# Tuning a minibinder against dihydroorotate dehydrogenase

The target is dihydroorotate dehydrogenase from Hyphomicrobiales, possibly a single domain of it: MPTRQGEKPKMELIYKIAPAALWRQAQDRGRFDGSAVDLKDGFIHFSTAAQVEETARLHFAGLPDLVLIAVNATKLGADLRFEASRGGALFPHLYAPLPLDSVASVKRIPRGADGGHDFSGLIDAPAS

The starting design is a 64-residue minibinder with three helices: QSWAERALDEFIKDLAKYVAKKIKNGGPEEKEETIEKILYYYAEGSEGGDEIKEKLKKKLKEEQ

Backbone model:
Amino acid sequence: MPTRQGEKPKMELIYKIAPAALWRQAQDRGRFDGSAVDLKDGFIHFSTAAQVEETARLHFAGLPDLVLIAVNATKLGADLRFEASRGGALFPHLYAPLPLDSVASVKRIPRGADGGHDFSGLIDAPAS
Amino acid sequence: QSWAERALDEFIKDLAKYVAKKIKNGGPEEKEETIEKILYYYAEGSEGGDEIKEKLKKKLKEEQ
């Protein structure tokens, strides 16, 4: 994510990559419980804008039919914690099911010609 | 029992039903490969997958 001199983020979106089918199930239920790994760990793993593409490479390589769920972190309250994880960086962890009214957008993640996930136009850039 | 533990139990139950249909006609190697691919998709790749895989396999035995 490029950082321009003098710019600060105006809102903080956090991102979850999930199978489209899992998201459809969440819509039917009215809440998103997370993936099986999230449930085993006891919290939903999210990525920041700067982290999400690496997350896709490490954990979703080669997979079709994924969606990018953008969530307004300001709606999540104290259950959202930014905790050190991969590489010592802080990652957003939500210690509760995700309420769907906190979701700002859901977009399909296309794959490019090389089979990698193409995030062009999917992640809000910081604005000043 | 936490919300996440209950939700995981339901997830494994539903996934086992789906997987049982998918592996009905495969040989042992094809069945294992199918389980691995489905878990990679629905359980976010390789992280923490061994525990989830064991839970799924245990539930699959109950479905047989």
């Amino acid at each position: 994510m490029p950082t321009r001199q003098g710019e600060k983020p105006k809102m903080e979106l956090i991102y979850k990559i999930a199978p489209a089918a899992l998201w459809r199930q969440a819509q039917d239920r009215g809440r998103f419980d997370g993936s099986a790994v999230d449930l085993k760990d006891g919290f939903i793993h999210f990525s920041t804008a700067a982290q999400v593409e690496e997350t896709a490479r490490l954990h979703f390589a080669g997979l079709p039919d994924l969606v990018l769920i953008a969530v307004n972190a300001t709606k999540l309250g104290a259950d959202l914690r930014f905790e050190a994880s991969r590489g010592g960086a802080l990652f957003p962890h939500l210690y509760a099911p995700l309420p769907l009214d906190s979701v700002a957008s859901v977009k399909r993640i296309p794959r490019g010609a090389d089979g990698g996930h193409d995030f062009s136009g999917l992640i809000d850039a910081p604005a000043s | 029992q936490s919300w996440a533990e209950r939700a995981l139990d339901e997830f494994i139950k539903d996934l086992a039903k789906y997987v049982a249909k998918k592996i009905k006609n495969g040989g042992p190697e094809e069945k294992e490969e199918t389980i691995e691919k489905i878990l990679y998709y629905y359980a976010e790749g390789s992280e923490g997958g061994d525990e989830i895989k064991e839970k799924l396999k245990k539930k699959l035995k109950e479905e047989q």

The site centers on a short helical stretch of the target, where nonpolar Ala36, Val37 and Leu39 sit beside charged Lys40 and Asp41. The binder's first helix lies against this stretch and reaches target Arg29, Asp33 and the Tyr95–Pro97 loop. Its second helix meets target Pro19 and the loop around Leu63, while its third begins near target Lys40.

All structures and binding effects here are model predictions, so experiments might show something different.

## p.Trp3Phe, p.Glu47Met and p.Glu51Asn

What happens when Trp3 becomes phenylalanine, Glu47 methionine and Glu51 asparagine? Computed binding goes down sharply from the starting design. In helix 1, Trp3 rests against target Asp33, Leu39 and Tyr95–Pro97, whereas the smaller Phe3 only grazes Asp33 and Pro97 here. In the loop after helix 2, Met47 adds target Val37 and His45, but binder Gly45 loses its backbone hydrogen bond to target His59. Asn51 stays against target Lys40. No single mutation can be blamed, and none is kept.

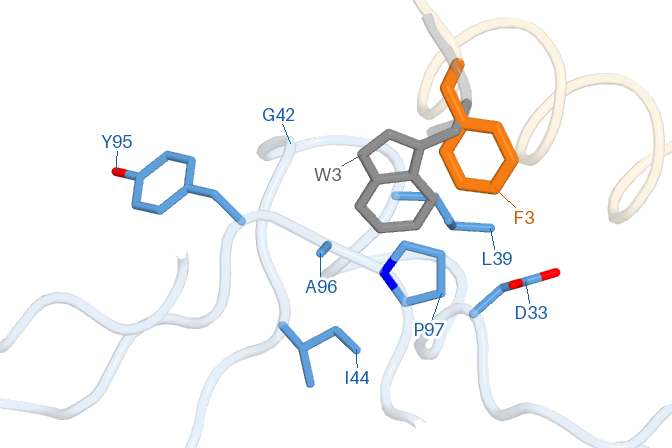
The p.Trp3Phe mutation, with the old side chain gray, the new one orange and target residues, including Asp33, Leu39 and Tyr95–Pro97, blue. Here and below, any dashes link polar atoms that lie close in one sampled model; the text counts only contacts that most of the models share.

## p.Ala4Gly, p.Ala43Phe and p.Glu44Asn

How does the binder fare with Gly4, Phe43 and Asn44? It ranks far lower than the start, which remains the running best. Originally, Ala4 touches target Leu39 and Gly42, Ala43 skims Ala36 and Val37, and Glu44 forms a salt bridge with target Lys16. The variant cannot be placed reliably, so its contacts are unknown. Glycine may loosen helix 1, or phenylalanine may crowd the end of helix 2.

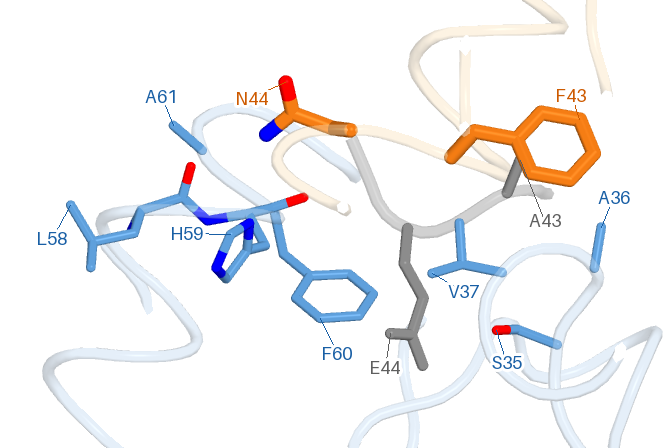
The p.Glu44Asn and p.Ala43Phe mutations, overlaid on the earlier design's pose, near target Ser35–Val37 and Leu58–Ala61.

## p.Phe11Asn, p.Asp14Asn and p.Tyr42Phe

What comes of asparagines at 11 and 14 in helix 1, plus Phe42 in helix 2? This variant scores below the start and is dropped. Neutral Asn14 gives up the salt bridge from Asp14 to target Arg29, a plausible cost. Asn11 keeps target Ala36 and adds Leu39, while Phe42 keeps Pro19 and adds Ala21. Hydrogen bonds to target Ser35 and Ala61 disappear elsewhere, so the penalty may be shared.

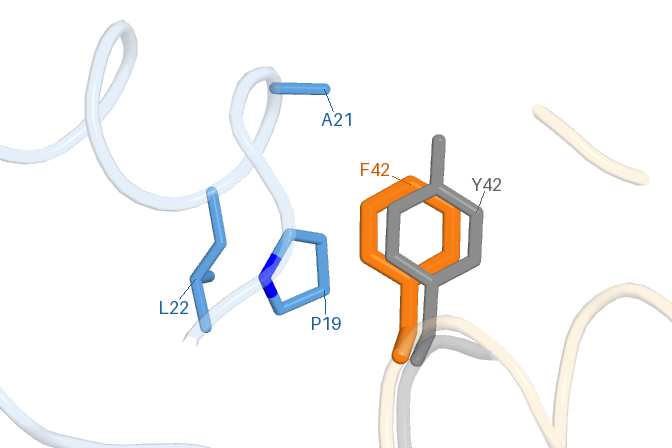
The p.Tyr42Phe mutation beside target Pro19, Ala21 and Leu22.

## p.Glu47Ile, p.Gly48Phe and p.Leu60Ile

What do Ile47 and Phe48 in the loop do, together with Ile60 in helix 3? They are predicted to diminish binding, so the start stays. Ile47 loses the contact Glu47 makes with target His59, Phe48 only brushes target Ala36 and Lys40, and position 60 remains off the interface. Hydrogen bonds to the target backbone at His59 and Ala61 also go. The nonpolar side chains seem to disturb the loop without finding much surface to cover.

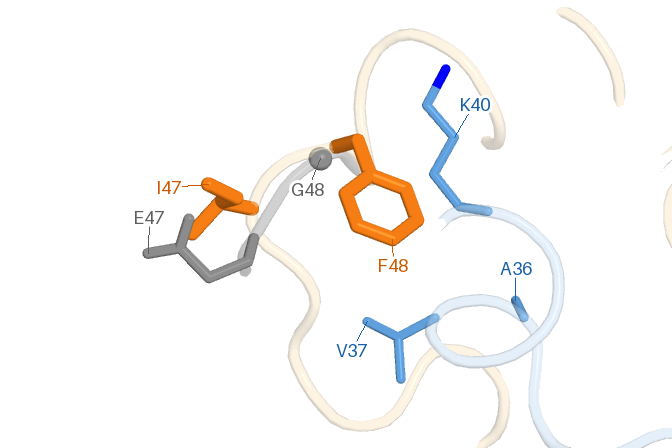
The p.Glu47Ile and p.Gly48Phe mutations near target Ala36, Val37 and Lys40, with the old binder overlaid on the new pose.

## p.Leu8Ile, p.Phe11Tyr and p.Tyr40Lys

Where do Ile8 and Tyr11 in helix 1, with Lys40 in helix 2, leave the design? It ranks about level with the start and is not adopted. Tyr11 extends beyond target Ala36 to Leu22, Ser35 and Leu39, while Ile8 keeps Leu39 but lets go of target Ala36 and Lys40. Binder Lys40 retains only a glancing touch on target Leu63, losing tyrosine's contacts with His59 and Ala61. Gains and losses may cancel.

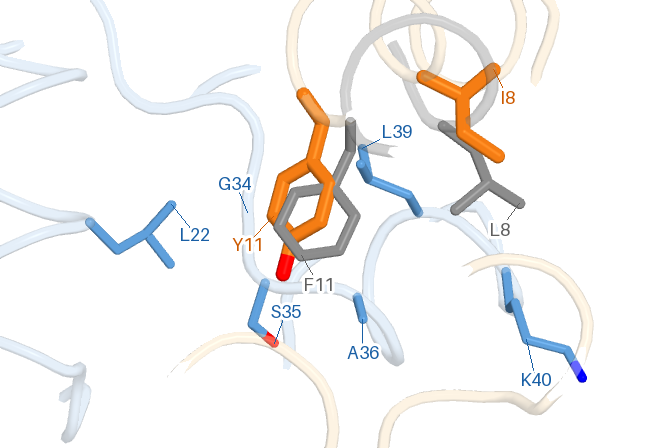
The p.Phe11Tyr and p.Leu8Ile mutations with target Leu22, Ser35, Ala36, Leu39 and Lys40.

## p.Ala7Leu

Does replacing Ala7 with leucine in helix 1 matter? Computed binding is essentially unchanged, and alanine stays. Both side chains lie against target Asp33 and Leu39. With leucine, binder Phe11 gains target Leu22 and Leu39, but binder Trp3 loses Asp33 and Leu39, suggesting that the extra bulk merely redistributes packing.

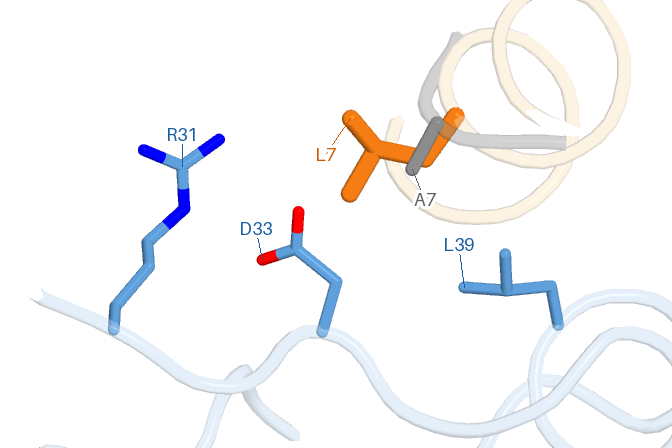
The p.Ala7Leu mutation near target Arg31, Asp33 and Leu39.

## p.Gly26Leu, p.Gly49Leu and p.Glu51Asp

What if loop glycines 26 and 49 become leucines and Glu51 becomes aspartate? The variant scores above the start and becomes the running best. In helix 3, Glu51 simply leans on target Lys40, but Asp51 forms a salt bridge with it, perhaps because the shorter side chain positions the charge better. Leu49 lightly touches the same lysine, and Leu26 has no lasting target contact. The bridge is an appealing explanation, though it is not tested alone.

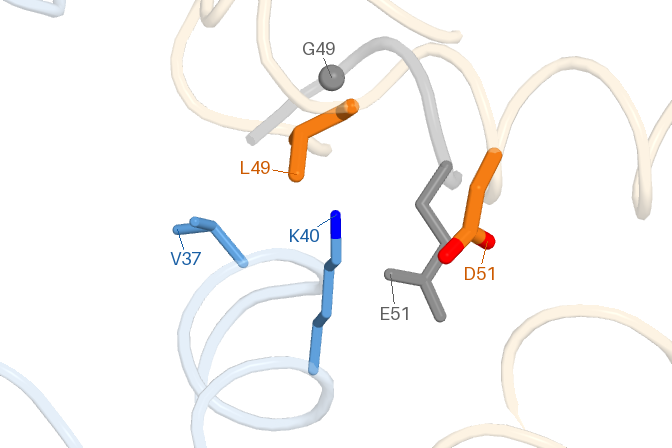
The p.Glu51Asp and p.Gly49Leu mutations beside target Val37 and Lys40.

## p.Tyr40Lys

What does p.Tyr40Lys do by itself? The variant is inferior to the running best by the score and is set aside. Lysine touches target Leu63 just as tyrosine does, but its neighbors shift. Binder Tyr41 loses target Leu63 and a hydrogen bond to the Pro64 backbone, and binder Tyr42 trades Pro19 for Ala21. In this setting, the ring at 40 may help seat helix 2.

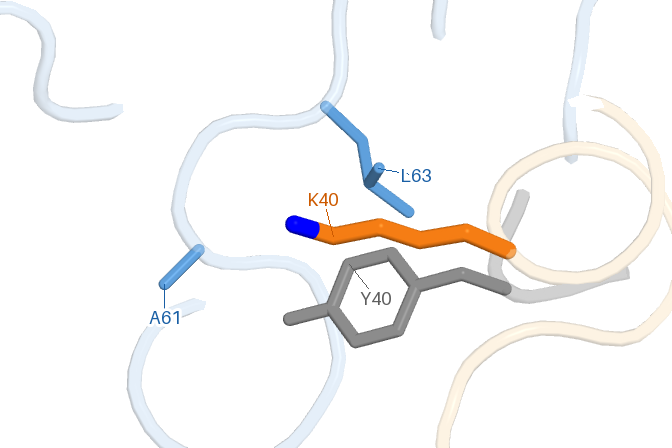
The p.Tyr40Lys mutation next to target Ala61 and Leu63.

## p.Tyr40Lys, p.Ala43Ile and p.Glu44Gly

And when that lysine comes with Ile43 and Gly44? Computed binding goes up, and all three mutations join the running best. Ile43 settles onto target Ala36, which alanine only skims. Gly44 gives up glutamate's contacts, including the salt bridge to target Lys16, but also removes a negative charge close to target Asp38. Binder Lys40 stays on Leu63, and binder Tyr41 gains a hydrogen bond to the target's Ala20 backbone. Since the lysine alone ranks lower, the benefit probably depends on position 43, position 44 or both.

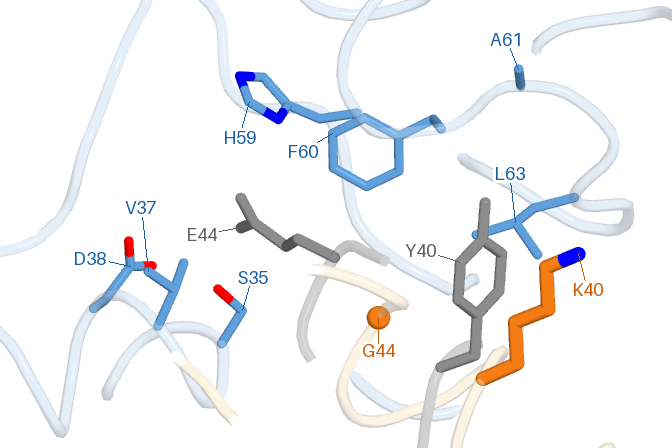
The p.Glu44Gly and p.Tyr40Lys mutations with target Ser35, Val37, Asp38, Phe60 and Leu63.

## p.Gly27Ser

Does serine in place of Gly27 make a difference? The variant scores about the same as the running best and is not kept. This position lies in the loop between helices 1 and 2, where neither residue holds a contact with the target.

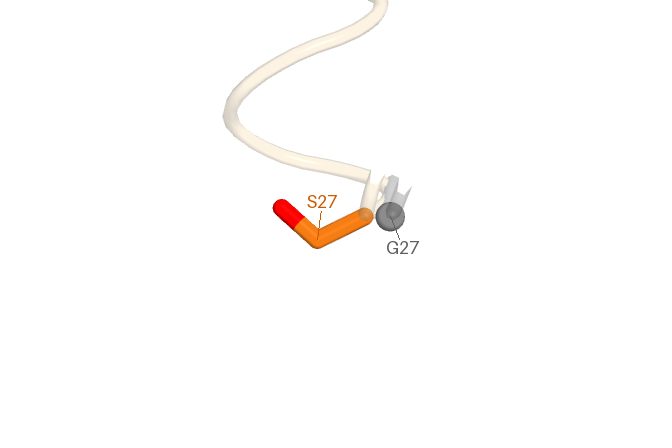
The p.Gly27Ser mutation, with no target residue near enough to draw.

## p.Gly27Ser, p.Gly48Asn and p.Leu60Ile

How about Ser27 combined with Asn48 and Ile60? Computed binding holds roughly steady, so the running best stands. Positions 27 and 60 remain off the interface. Asn48 preserves the hydrogen bond from Gly48 to target Lys40, which uses the binder's backbone and so needs no particular side chain.

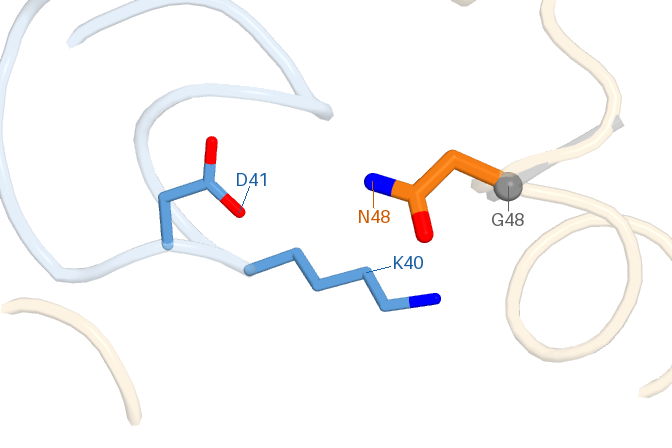
The p.Gly48Asn mutation beside target Lys40 and Asp41.

## p.Glu10Phe, p.Tyr41Leu and p.Ile43Ala

What follows from Phe10 in helix 1, with Leu41 and Ala43 in helix 2? The variant ranks far lower than the running best and is discarded. Tyr41 lies against target Pro19 and Asp65 and hydrogen-bonds to the backbone of Ala20 and Asp65. Leucine, lacking both ring and hydroxyl, touches only Pro64. Ala43 swaps packing on target Ala36 for a backbone hydrogen bond, and position 10 has no stable contact either way. Losing tyrosine looks like the main cost.

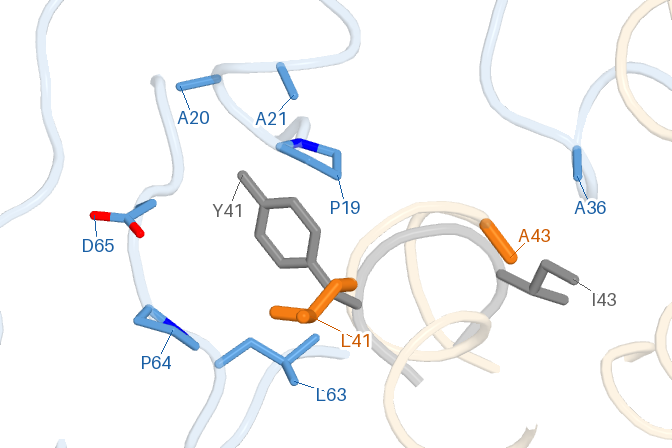
The p.Tyr41Leu and p.Ile43Ala mutations among target Pro19–Ala21, Ala36 and Leu63–Asp65.

## p.Phe11Met, p.Tyr41Met and p.Ile52Ala

How do methionines at 11 and 41 perform alongside Ala52? They are predicted to diminish binding greatly as a set, and none is carried forward. Met11 keeps target Ala36 and Leu39 and adds Ser35. Met41 still reaches target Pro19 but makes none of tyrosine's hydrogen bonds. In helix 3, Ala52 loses isoleucine's hold on target Ala36 and Lys40. Either loss could drive the decline.

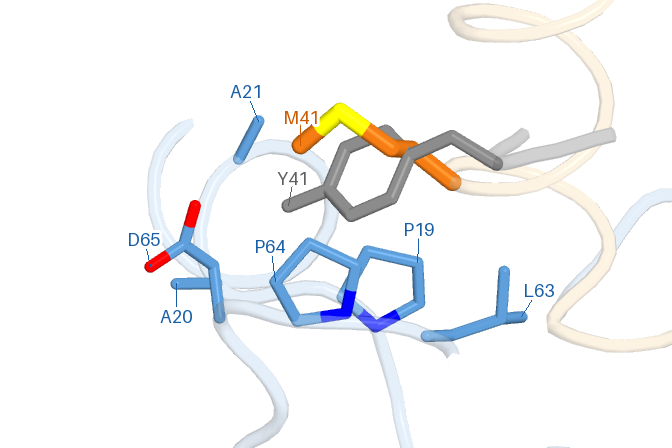
The p.Tyr41Met mutation with target Pro19–Ala21 and Leu63–Asp65.

## p.Gly48Arg

What does arginine do in place of loop residue Gly48? It is predicted to boost binding, giving a new running best. Glycine's backbone hydrogen bond to target Lys40 gives way to a salt bridge between Arg48 and target Asp41. This mutation comes alone, so it earns the credit, most likely because its long, positive side chain reaches the acid.

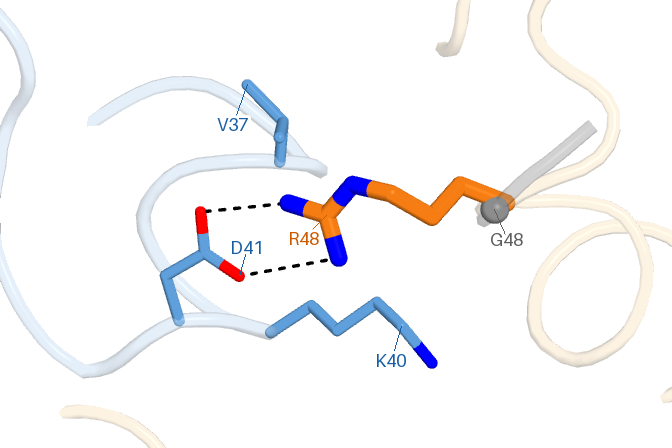
The p.Gly48Arg mutation near target Val37, Lys40 and Asp41.

## p.Trp3Phe, p.Tyr41Met and p.Arg48Lys

What is the effect of Phe3, Met41 and Lys48 together? The variant scores far below the running best and is left behind. This time Phe3 retains tryptophan's partners, target Asp33 and Tyr95–Pro97, and Lys48 keeps the bridge to target Asp41. Met41 touches target Pro19, Leu63 and Asp65 but loses the hydrogen bonds to the backbone of Ala20, Ala21 and Asp65. That points toward position 41, although the other mutations may contribute.

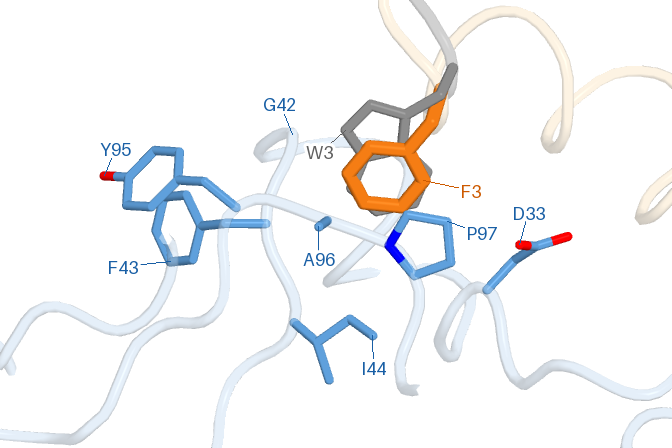
The p.Trp3Phe mutation with target Asp33, Gly42–Ile44 and Tyr95–Pro97.

## p.Asp14Asn, p.Tyr41Lys and p.Ile52Lys

How does the design respond to Asn14 and lysines at 41 and 52? Computed binding goes down steeply, and the running best is retained. No dependable pose emerges, so new contacts cannot explain the result. Plausibly, it is costly to remove the charge paired with target Arg29 while putting charges where Tyr41 and Ile52 cover the target's nonpolar Pro19 and Ala36.

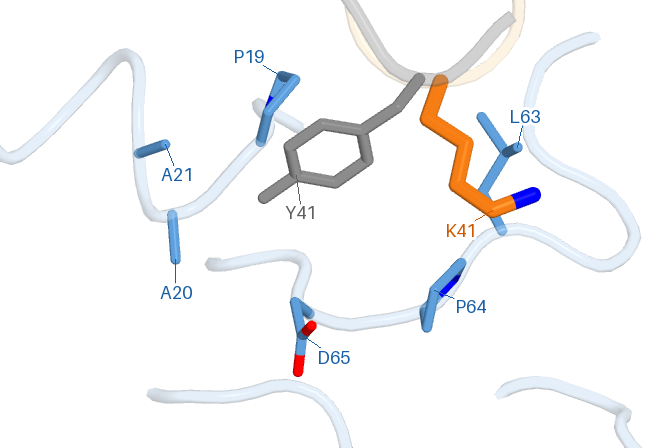
The p.Tyr41Lys mutation, overlaid on the earlier design's pose, near target Pro19–Ala21 and Leu63–Asp65.

## The resulting design

The best design overall is the variant that introduces p.Gly48Arg: QSWAERALDEFIKDLAKYVAKKIKNLGPEEKEETIEKILKYYIGGSERLDDIKEKLKKKLKEEQ

It also carries p.Gly26Leu, p.Tyr40Lys, p.Ala43Ile, p.Glu44Gly, p.Gly49Leu and p.Glu51Asp. It ranks far higher than the start, and its interface is predicted with confidence.

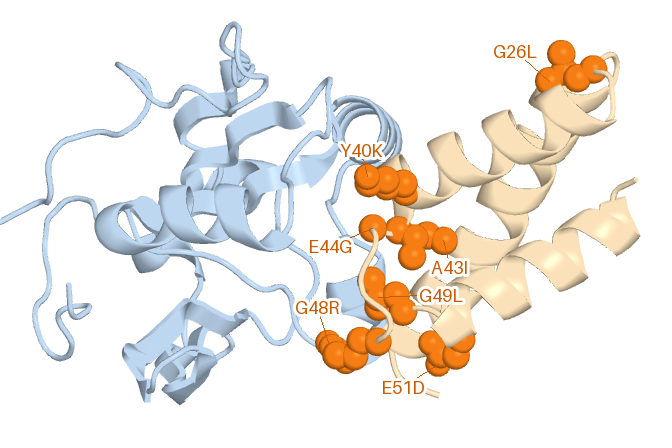
The whole final complex, with the target pale blue, the binder pale orange and side chains that differ from the start as orange spheres.

## What this target wants from a binder

The predictions favor tyrosine at binder position 41, where its ring covers target Pro19 and it hydrogen-bonds to the target backbone at Ala20, Ala21 and Asp65. Every variant replacing it ranks far lower, though each carries other mutations too.

They also favor nonpolar cover for the target's Ala36, Val37 and Leu39, supplied by small Ala4 and Ala7 and larger Leu8, Phe11, Ile43, Leu49 and Ile52. The broad ring of binder Trp3 extends that cover to the target's Tyr95–Pro97 loop.

Around this core, the favored charges are complementary: binder Asp14 with target Arg29, binder Asp51 with target Lys40, and binder Arg48 with target Asp41. Only the last is supported by a mutation made alone.

The predictions argue against shrinking Trp3 or Ile52 and neutralizing Asp14, and possibly against an acid near target Asp38, although all of that evidence comes from combined mutations. Bulky nonpolar residues at 47 and 48 appear only in lower-ranking variants, while extra bulk at 7 and the small changes at 27 and 60 bring no computed gain.